Mutations in a nanobody against corrinoid adenosyltransferase

The target is corrinoid adenosyltransferase.

Target sequence: MSIITRRGDDGHTDTMYGGRMPKNSPNVVACGCVDELTSALGMVRVAGVPDEMVEHIATIQKHLISLMGLLSVPEEKREKYLADGYPSLTQEELDWLESIAVEMPTKFEGWVLPGASGHPGAAWLDMARTVCRRAELSAWALGDGASKEACRFLNRLSDILWLWARKLEK

Starting nanobody, numbered sequentially along the chain: QVQLQESGGGLVQAGGSLRLSCAASGSIESIIFVGWYRQAPGKQRELVAVINPVGTNYADSVKGRFTISRDNAKNTVYLQMDSLRPEDTAVYYCNAMWPENLIEFYWGQGTQVTVSS

Modelled complex:
Amino acid sequence: MSIITRRGDDGHTDTMYGGRMPKNSPNVVACGCVDELTSALGMVRVAGVPDEMVEHIATIQKHLISLMGLLSVPEEKREKYLADGYPSLTQEELDWLESIAVEMPTKFEGWVLPGASGHPGAAWLDMARTVCRRAELSAWALGDGASKEACRFLNRLSDILWLWARKLEK
Amino acid sequence: QVQLQESGGGLVQAGGSLRLSCAASGSIESIIFVGWYRQAPGKQRELVAVINPVGTNYADSVKGRFTISRDNAKNTVYLQMDSLRPEDTAVYYCNAMWPENLIEFYWGQGTQVTVSS
């Protein structure tokens, strides 16, 4: 079996339900941003962070992978995707993220340069935070193509990643 | 390239059971989703069941009778079909998407399920 497919060499890619779209479409861009975020979170997991944080990140990564399904759906197929009922982000996941934020101390002084503490996990959390903000912006750019819950999830996730980085820096 | 192979179809009497398998040539631990679809003669292909990292869902017509599950060690997704009805007769296809092959969808060749009255 060959891993090299060449299916995208004409500047287009497949879509859910059998269509194709340009690789520069907002859908493909958003999927790529979320994919990158999932990878940046992978680096955080291996960078010496607490076990509880690793478990939260694994759960977040599952939701992000699920989100890629929604983001890959072209506008003309969105009603079919929703009717098919794919499991997705809901208010429950947003509430969960907020519960994590409530558990953290909120008083911090000044802006700290990423990496200044020398803690690898804090540095990767700052990287993941900025990737998360770009993923959020790309999701908002899809308008109706991304759920408001997904966009809000990404927005709140970037805040959590910021707080986690500050916590590891002490 | 990931390949998907369906198996387990066949002829069964109404009320009977079949278990379909969708074997992937690669790991399914990080799949975006695996879906089972079916297409009856003269009808459009419809989603029957889906599993992704956060849950499962089913078409209303099969809820309570069909169960989707996965075995990551075997890289296989199953569709257990119980209490089969003649209207379940169709070619069943699995469809999957992975993060590393983003915006590429993989379909199997299909397996025929025929439910006699």

No binder here has been made or assayed, so all structures and outcomes are computed, not measured.

Step 1. Predicted binding after mutating valine 54 to serine and methionine 97 to proline deteriorates. In the parent, the best design so far, Val54 of CDR2 lies against target Lys62, His63, Ser66 and Pro87, while Met97 of CDR3 only grazes target Ser72. The variant cannot be placed reliably. Lost nonpolar surface or a proline-constrained backbone could be responsible.

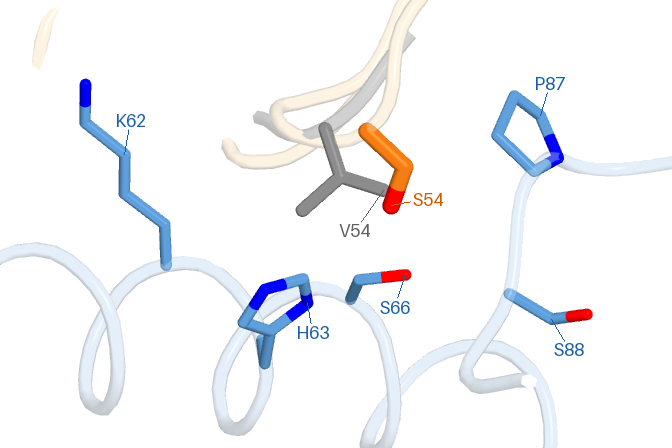
Valine 54 to serine, overlaid on the parent's pose near target Lys62, His63, Ser66 and Pro87, with the old side chain gray, the new one orange and target residues blue. Dashes in these pictures mark polar contacts in a single prediction; some don't hold up in repeat predictions, and the text doesn't count them.

Step 2. For binding to the target, proline 53 to serine is predicted to be detrimental. This CDR2 proline rests on target Lys62, Ile65 and Ser66, and the serine variant has no dependable pose. The ring probably supplies both nonpolar contact and loop rigidity.

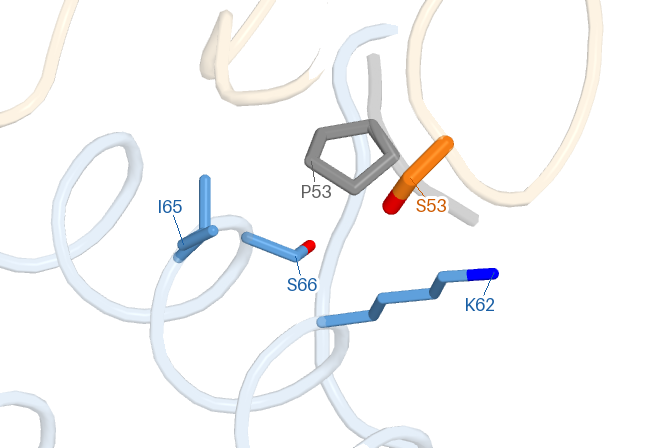
Proline 53 to serine, with target Lys62, Ile65 and Ser66.

Step 3. The binder bearing phenylalanine 105 to asparagine is expected to engage the target more tightly than the parent, and is carried forward. Both residues at this CDR3 position touch target Thr15 and Met16, but the Asn105 backbone also hydrogen-bonds to target Arg7 and the backbone of target Asp14. The gain may therefore reflect how the loop sits more than the amide itself.

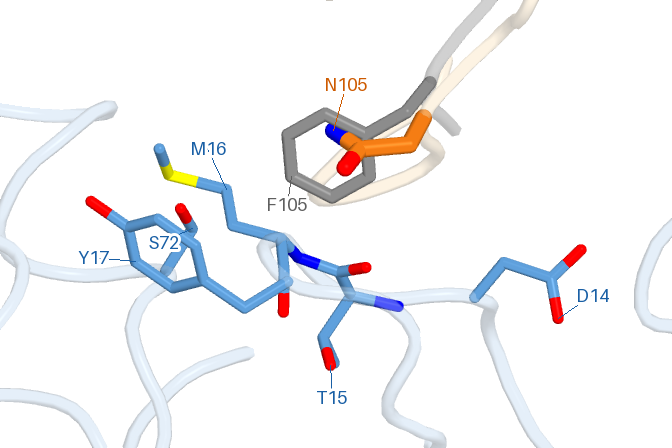
Phenylalanine 105 to asparagine, with target Asp14, Thr15, Met16 and Tyr17.

Step 4. On this prediction, proline 99 to methionine, glutamate 100 to glutamine and glutamate 104 to tyrosine together would make binding stronger, and all three are kept. Position 99 still touches target Met68, and position 100 still has no stable partner. Glu104 forms a salt bridge with target Arg7 but sits near the negative target Asp14. Tyr104 gives up the bridge, stays against Arg7 and hydrogen-bonds to target Thr5 instead of Thr13. Relief of charge repulsion may help, though these CDR3 mutations cannot be credited separately.

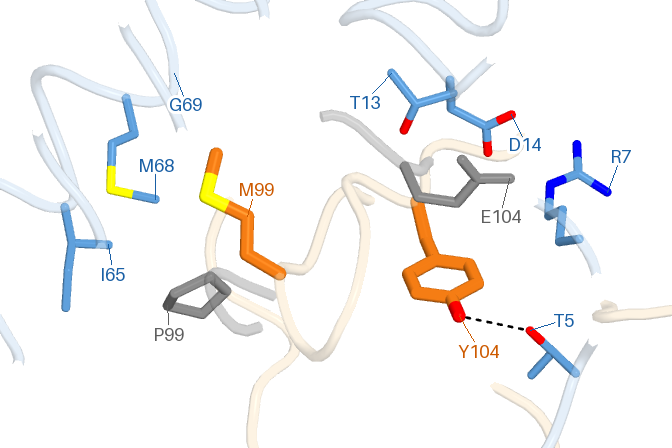
Glutamate 104 to tyrosine and proline 99 to methionine, with target Thr5, Arg7, Asp14 and Met68.

Step 5. Isoleucine 32 to glutamate with asparagine 105 to phenylalanine leaves the modelled hold on the target tighter, giving a new parent. Glu32 in CDR1 touches target Ile65, as isoleucine does. The restored Phe105 loses a hydrogen bond to target Gly18, but keeps the backbone bond to target Asp14 and covers target Met16 to Gly18. That backbone bond evidently does not need asparagine. The contacts do not explain the gain.

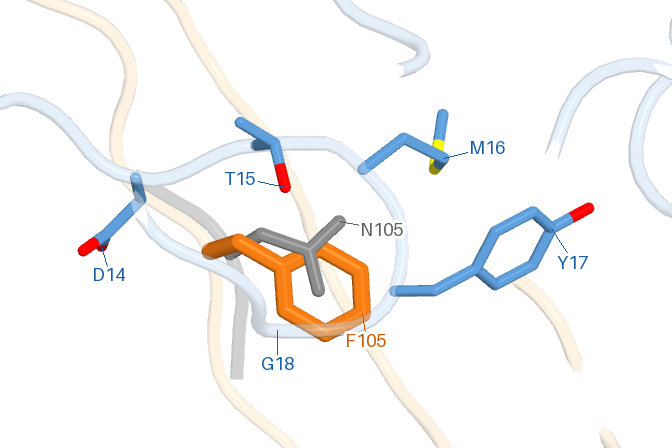
Asparagine 105 to phenylalanine, with target Asp14 through Gly18.

Step 6. Combining proline 53 to tryptophan, isoleucine 103 to alanine and phenylalanine 105 to serine greatly impairs predicted binding. No credible pose emerges. Tryptophan may crowd target Lys62 and Ile65, while the smaller CDR3 residues remove surface that meets target Asp14, Ser72 and Met16 to Gly18.

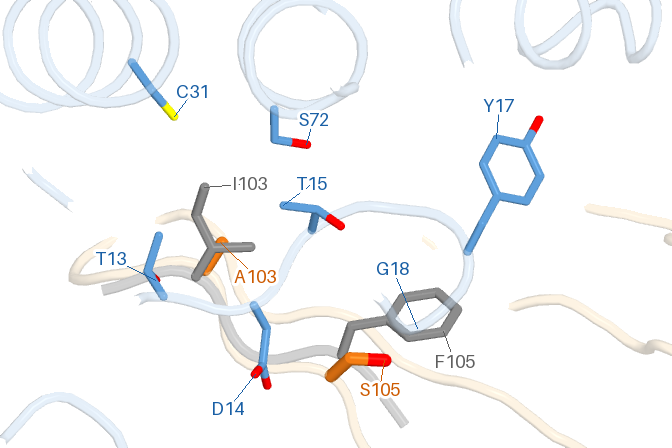
Phenylalanine 105 to serine and isoleucine 103 to alanine, with target Thr13, Asp14, Tyr17 and Ser72.

Step 7. Computed binding after valine 34 to alanine and isoleucine 103 to tryptophan improves, and both pass into the parent. Position 34 in CDR1 hardly reaches target Tyr86 either way. Trp103 retains the backbone bonds to target Thr13 and Asp14 and the contact with target Ser72, and extends to target Asn27, Val28, Cys31 and Leu71. A large ring filling this partly nonpolar site is the likelier cause, although it is not tested alone.

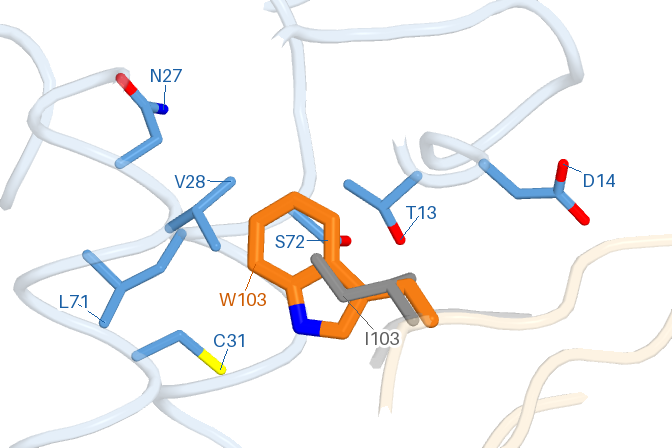
Isoleucine 103 to tryptophan, with target Thr13, Asp14, Asn27, Val28, Cys31, Leu71 and Ser72.

Step 8. For predicted binding, valine 50 to leucine is highly detrimental. Val50 in CDR2 sits against target Tyr86, and the leucine variant finds no reliable pose. Both side chains are hydrophobic, so the problem is probably shape, with too little room for the longer one.

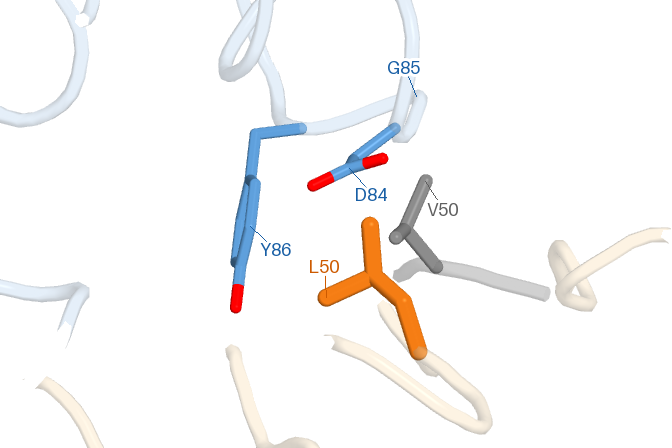
Valine 50 to leucine, with target Asp84, Gly85 and Tyr86.

Step 9. The binder bearing phenylalanine 33 to tyrosine, asparagine 57 to serine and tyrosine 106 to valine is predicted to engage the target far less tightly than the parent. In CDR1, Tyr33 gains hydrogen bonds to the backbone of target Ile65 and Gly69 but loses target Ser66 and Tyr86. Ser57 bonds to the backbone of target Gly85 instead of Asp84, and Val106 no longer reaches target Arg7. The lost packing appears to outweigh the new bonds.

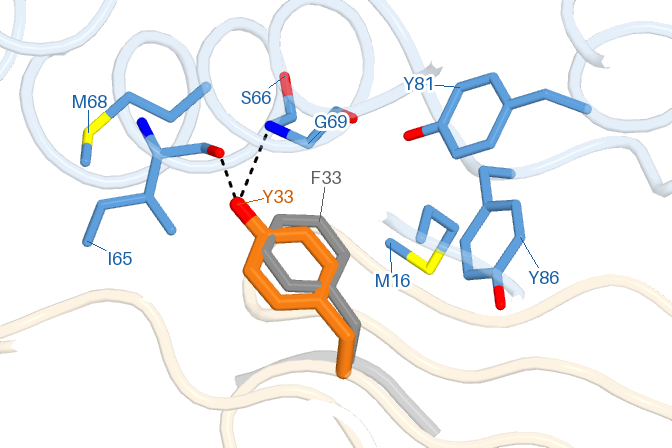
Phenylalanine 33 to tyrosine, with target Met16, Ile65, Ser66, Gly69 and Tyr86.

Step 10. On this prediction, tryptophan 103 to glycine, tyrosine 104 to glutamate and phenylalanine 105 to aspartate would make binding much weaker. Gly103 empties the tryptophan's site, and the backbone bonds from positions 103 and 105 to target Asp14 disappear. Glu104 regains the salt bridge with target Arg7, along with the repulsion from Asp14. Asp105 bonds to the backbone of target Tyr17 and Gly18, but polar contacts seem a poor exchange for three aromatic rings.

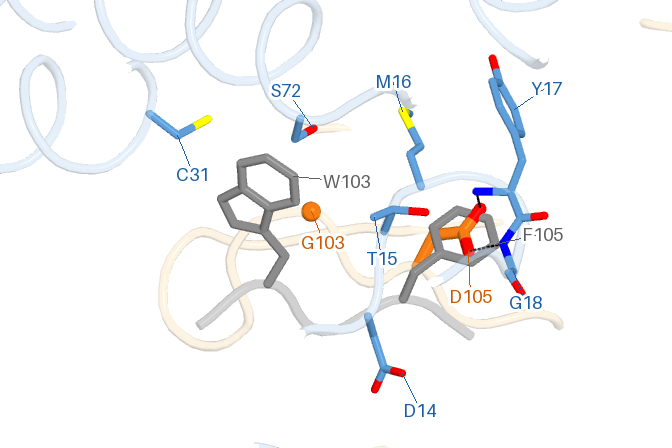
Tryptophan 103 to glycine and phenylalanine 105 to aspartate, with target Asp14, Met16, Tyr17, Gly18, Cys31 and Ser72.

Step 11. Phenylalanine 33 to asparagine, alanine 34 to leucine and asparagine 52 to phenylalanine leave the modelled hold far looser. The variant cannot be positioned with confidence. It gives up the Phe33 ring among target Met16, Ile65 and Tyr86, and the Asn52 amide that bonds to target Ser66 and the backbone of target Pro87. Either loss, or added bulk at position 34, could matter.

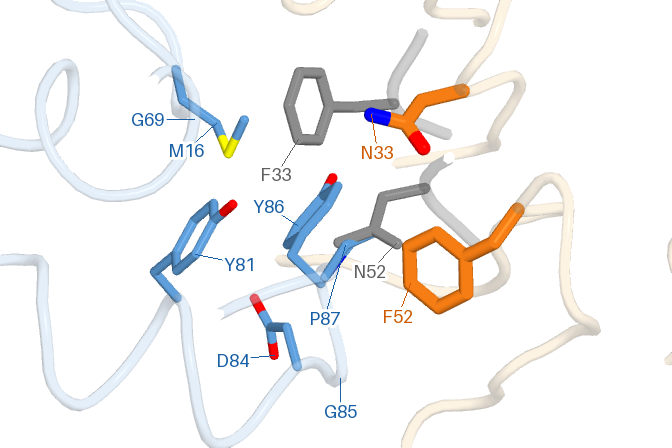
Phenylalanine 33 to asparagine and asparagine 52 to phenylalanine, with target Met16, Gly69, Tyr86 and Pro87.

Step 12. Pairing glutamine 100 to glutamate with tryptophan 103 to glycine impairs predicted binding. Glu100 loses contact with target Ile3, and Gly103 merely brushes target Thr13 and Asp14. The vacated tryptophan site is the likelier cause, since the Ile3 contact is slender by comparison.

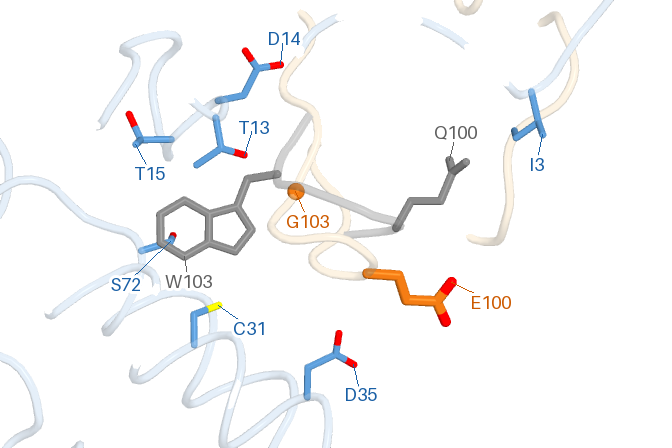
Tryptophan 103 to glycine and glutamine 100 to glutamate, with target Ile3, Thr13, Asp14, Cys31 and Ser72.

Step 13. Predicted binding after methionine 99 to isoleucine remains comparable, and the parent stays. Isoleucine keeps contact with target Met68 but not target Cys31. Either nonpolar side chain seems adequate here.

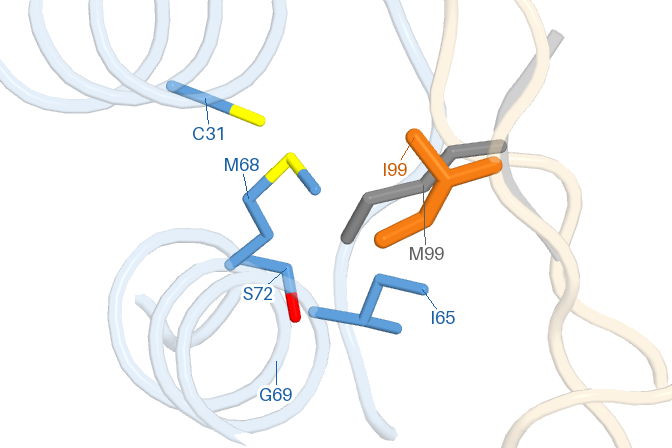
Methionine 99 to isoleucine, with target Cys31 and Met68.

Step 14. For binding to the target, glycine 26 to alanine, serine 27 to asparagine and tyrosine 104 to asparagine are together predicted to be roughly neutral, and are not kept. The CDR1 pair lets go of target Met1, suggesting that the chain's tip contributes little. Asn104 trades the tyrosine's contacts with target Thr5 and Arg7 for a hydrogen bond to Arg7, so a ring appears optional there.

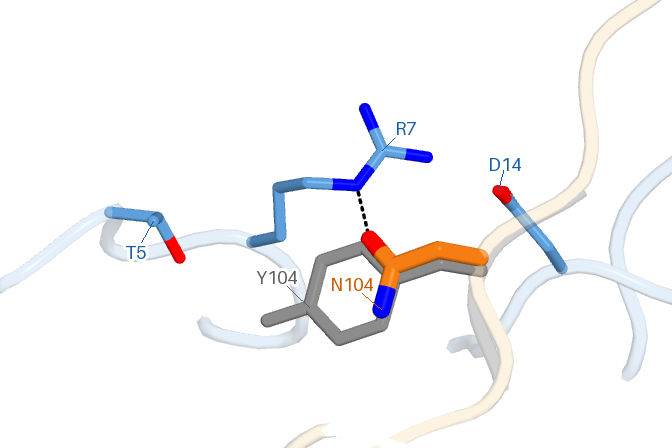
Tyrosine 104 to asparagine, with target Thr5, Arg7 and Asp14.

Step 15. The binder bearing valine 50 to leucine and threonine 56 to leucine is expected to engage the target far less tightly than the parent. Again no trustworthy pose forms. Thr56 in CDR2 only skims target Pro87, and Leu50 beside target Tyr86 is enough to account for the result, as step 8 shows.

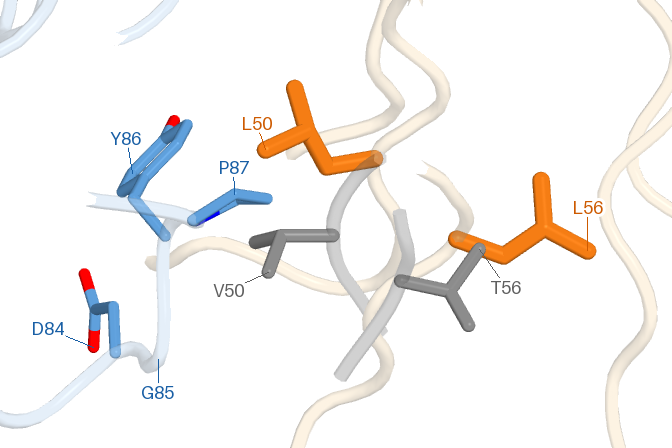
Valine 50 to leucine and threonine 56 to leucine, with target Asp84 through Pro87.

Step 16. On this prediction, phenylalanine 33 to tyrosine, phenylalanine 105 to leucine and tyrosine 106 to arginine would make binding much weaker. The binder shifts, and Tyr33 keeps only target Met16 and Tyr86. Leu105 loses the backbone bond to target Asp14 and most of its packing. Arg106 forms a salt bridge with Asp14 but approaches the positive target Arg7, mirroring the charge conflict of Glu104. Framework Tyr37 also loses target Asp84.

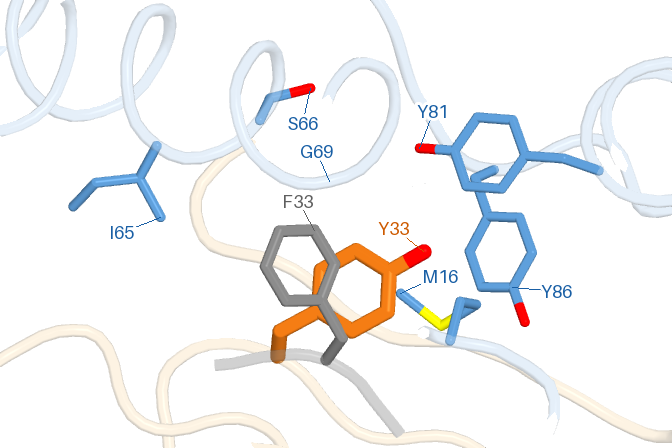
Phenylalanine 33 to tyrosine, with target Met16, Ile65, Gly69 and Tyr86.

Step 17. Leucine 102 to threonine leaves the modelled hold about as it was, and the parent is retained. Leu102 in CDR3 leans on target Thr13, whereas threonine hydrogen-bonds to it and touches target Arg7. These gains may be offset by small losses elsewhere, including binder Met97 against target Ser72.

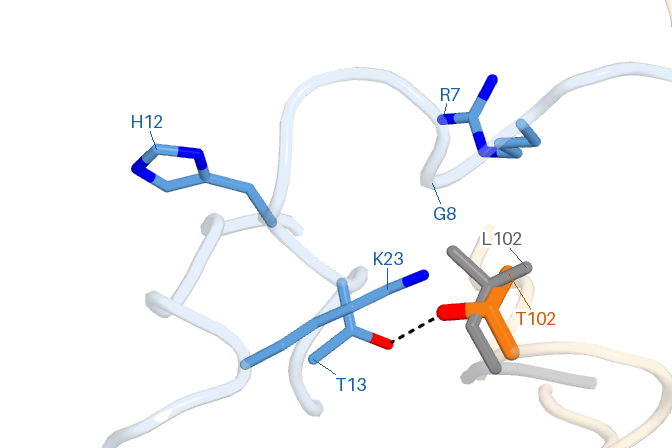
Leucine 102 to threonine, with target Arg7 and Thr13.

Step 18. Mutating phenylalanine 33 to tyrosine and tyrosine 104 to phenylalanine impairs predicted binding. Tyr33 bonds to the backbone of target Ile65, Ser66 and Gly69, while binder Asn52 loses its bond to target Ser66. Phe104 stays against target Thr5 and Arg7 but cannot hydrogen-bond to Thr5. Step 14 tolerates losing that bond, so suspicion falls on Tyr33, whose hydroxyl may disturb a close fit.

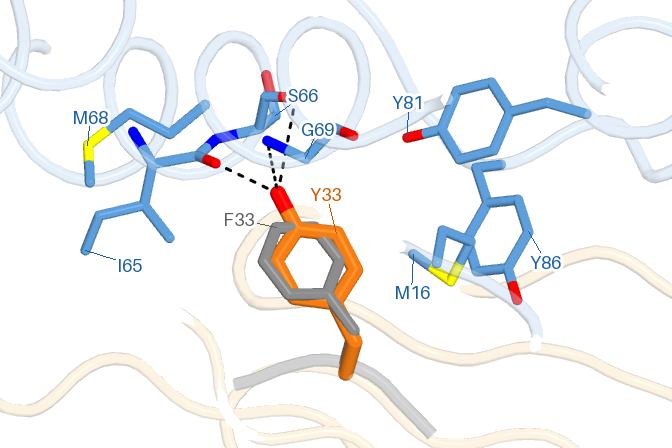
Phenylalanine 33 to tyrosine, with target Met16, Ile65, Ser66, Gly69 and Tyr86.

The best design overall comes from step 7, with a confidently modelled interface and far better predicted binding than the start. It carries Glu32, Ala34, Met99, Gln100, Trp103 and Tyr104, with position 105 back at phenylalanine.

Final sequence: QVQLQESGGGLVQAGGSLRLSCAASGSIESIEFAGWYRQAPGKQRELVAVINPVGTNYADSVKGRFTISRDNAKNTVYLQMDSLRPEDTAVYYCNAMWMQNLWYFYWGQGTQVTVSS

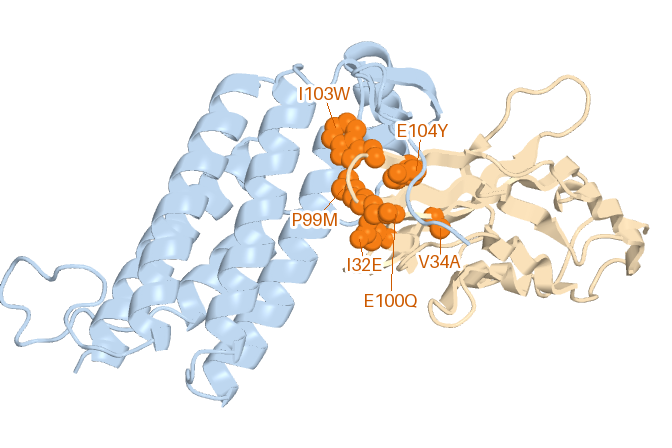
The whole final complex, with the target pale blue, the binder pale orange and side chains that differ from the start as orange spheres.

The predictions favor a CDR3 whose backbone bonds to target Thr13 and Asp14, with a large aromatic at binder position 103 reaching target Val28, Cys31 and Leu71. Position 105 covers target Met16 to Gly18 with phenylalanine or asparagine, depending on context. Uncharged residues appear preferable at 104 and 106, where target Arg7 and Asp14 lie close enough that a charge attracting one can repel the other. Positions 26, 27, 99 and 102 tolerate the substitutions tried.

Across target Lys62 to Gly69 and Asp84 to Pro87, the predictions favor keeping the binder's compact Val50 and rigid Pro53, each supported by a single mutation, and less certainly Phe33, Asn52 and Val54. They argue against leucine at 50, a small residue at 103 and tyrosine at 33, which is never tested alone but accompanies weaker predicted binding every time, even when it adds hydrogen bonds.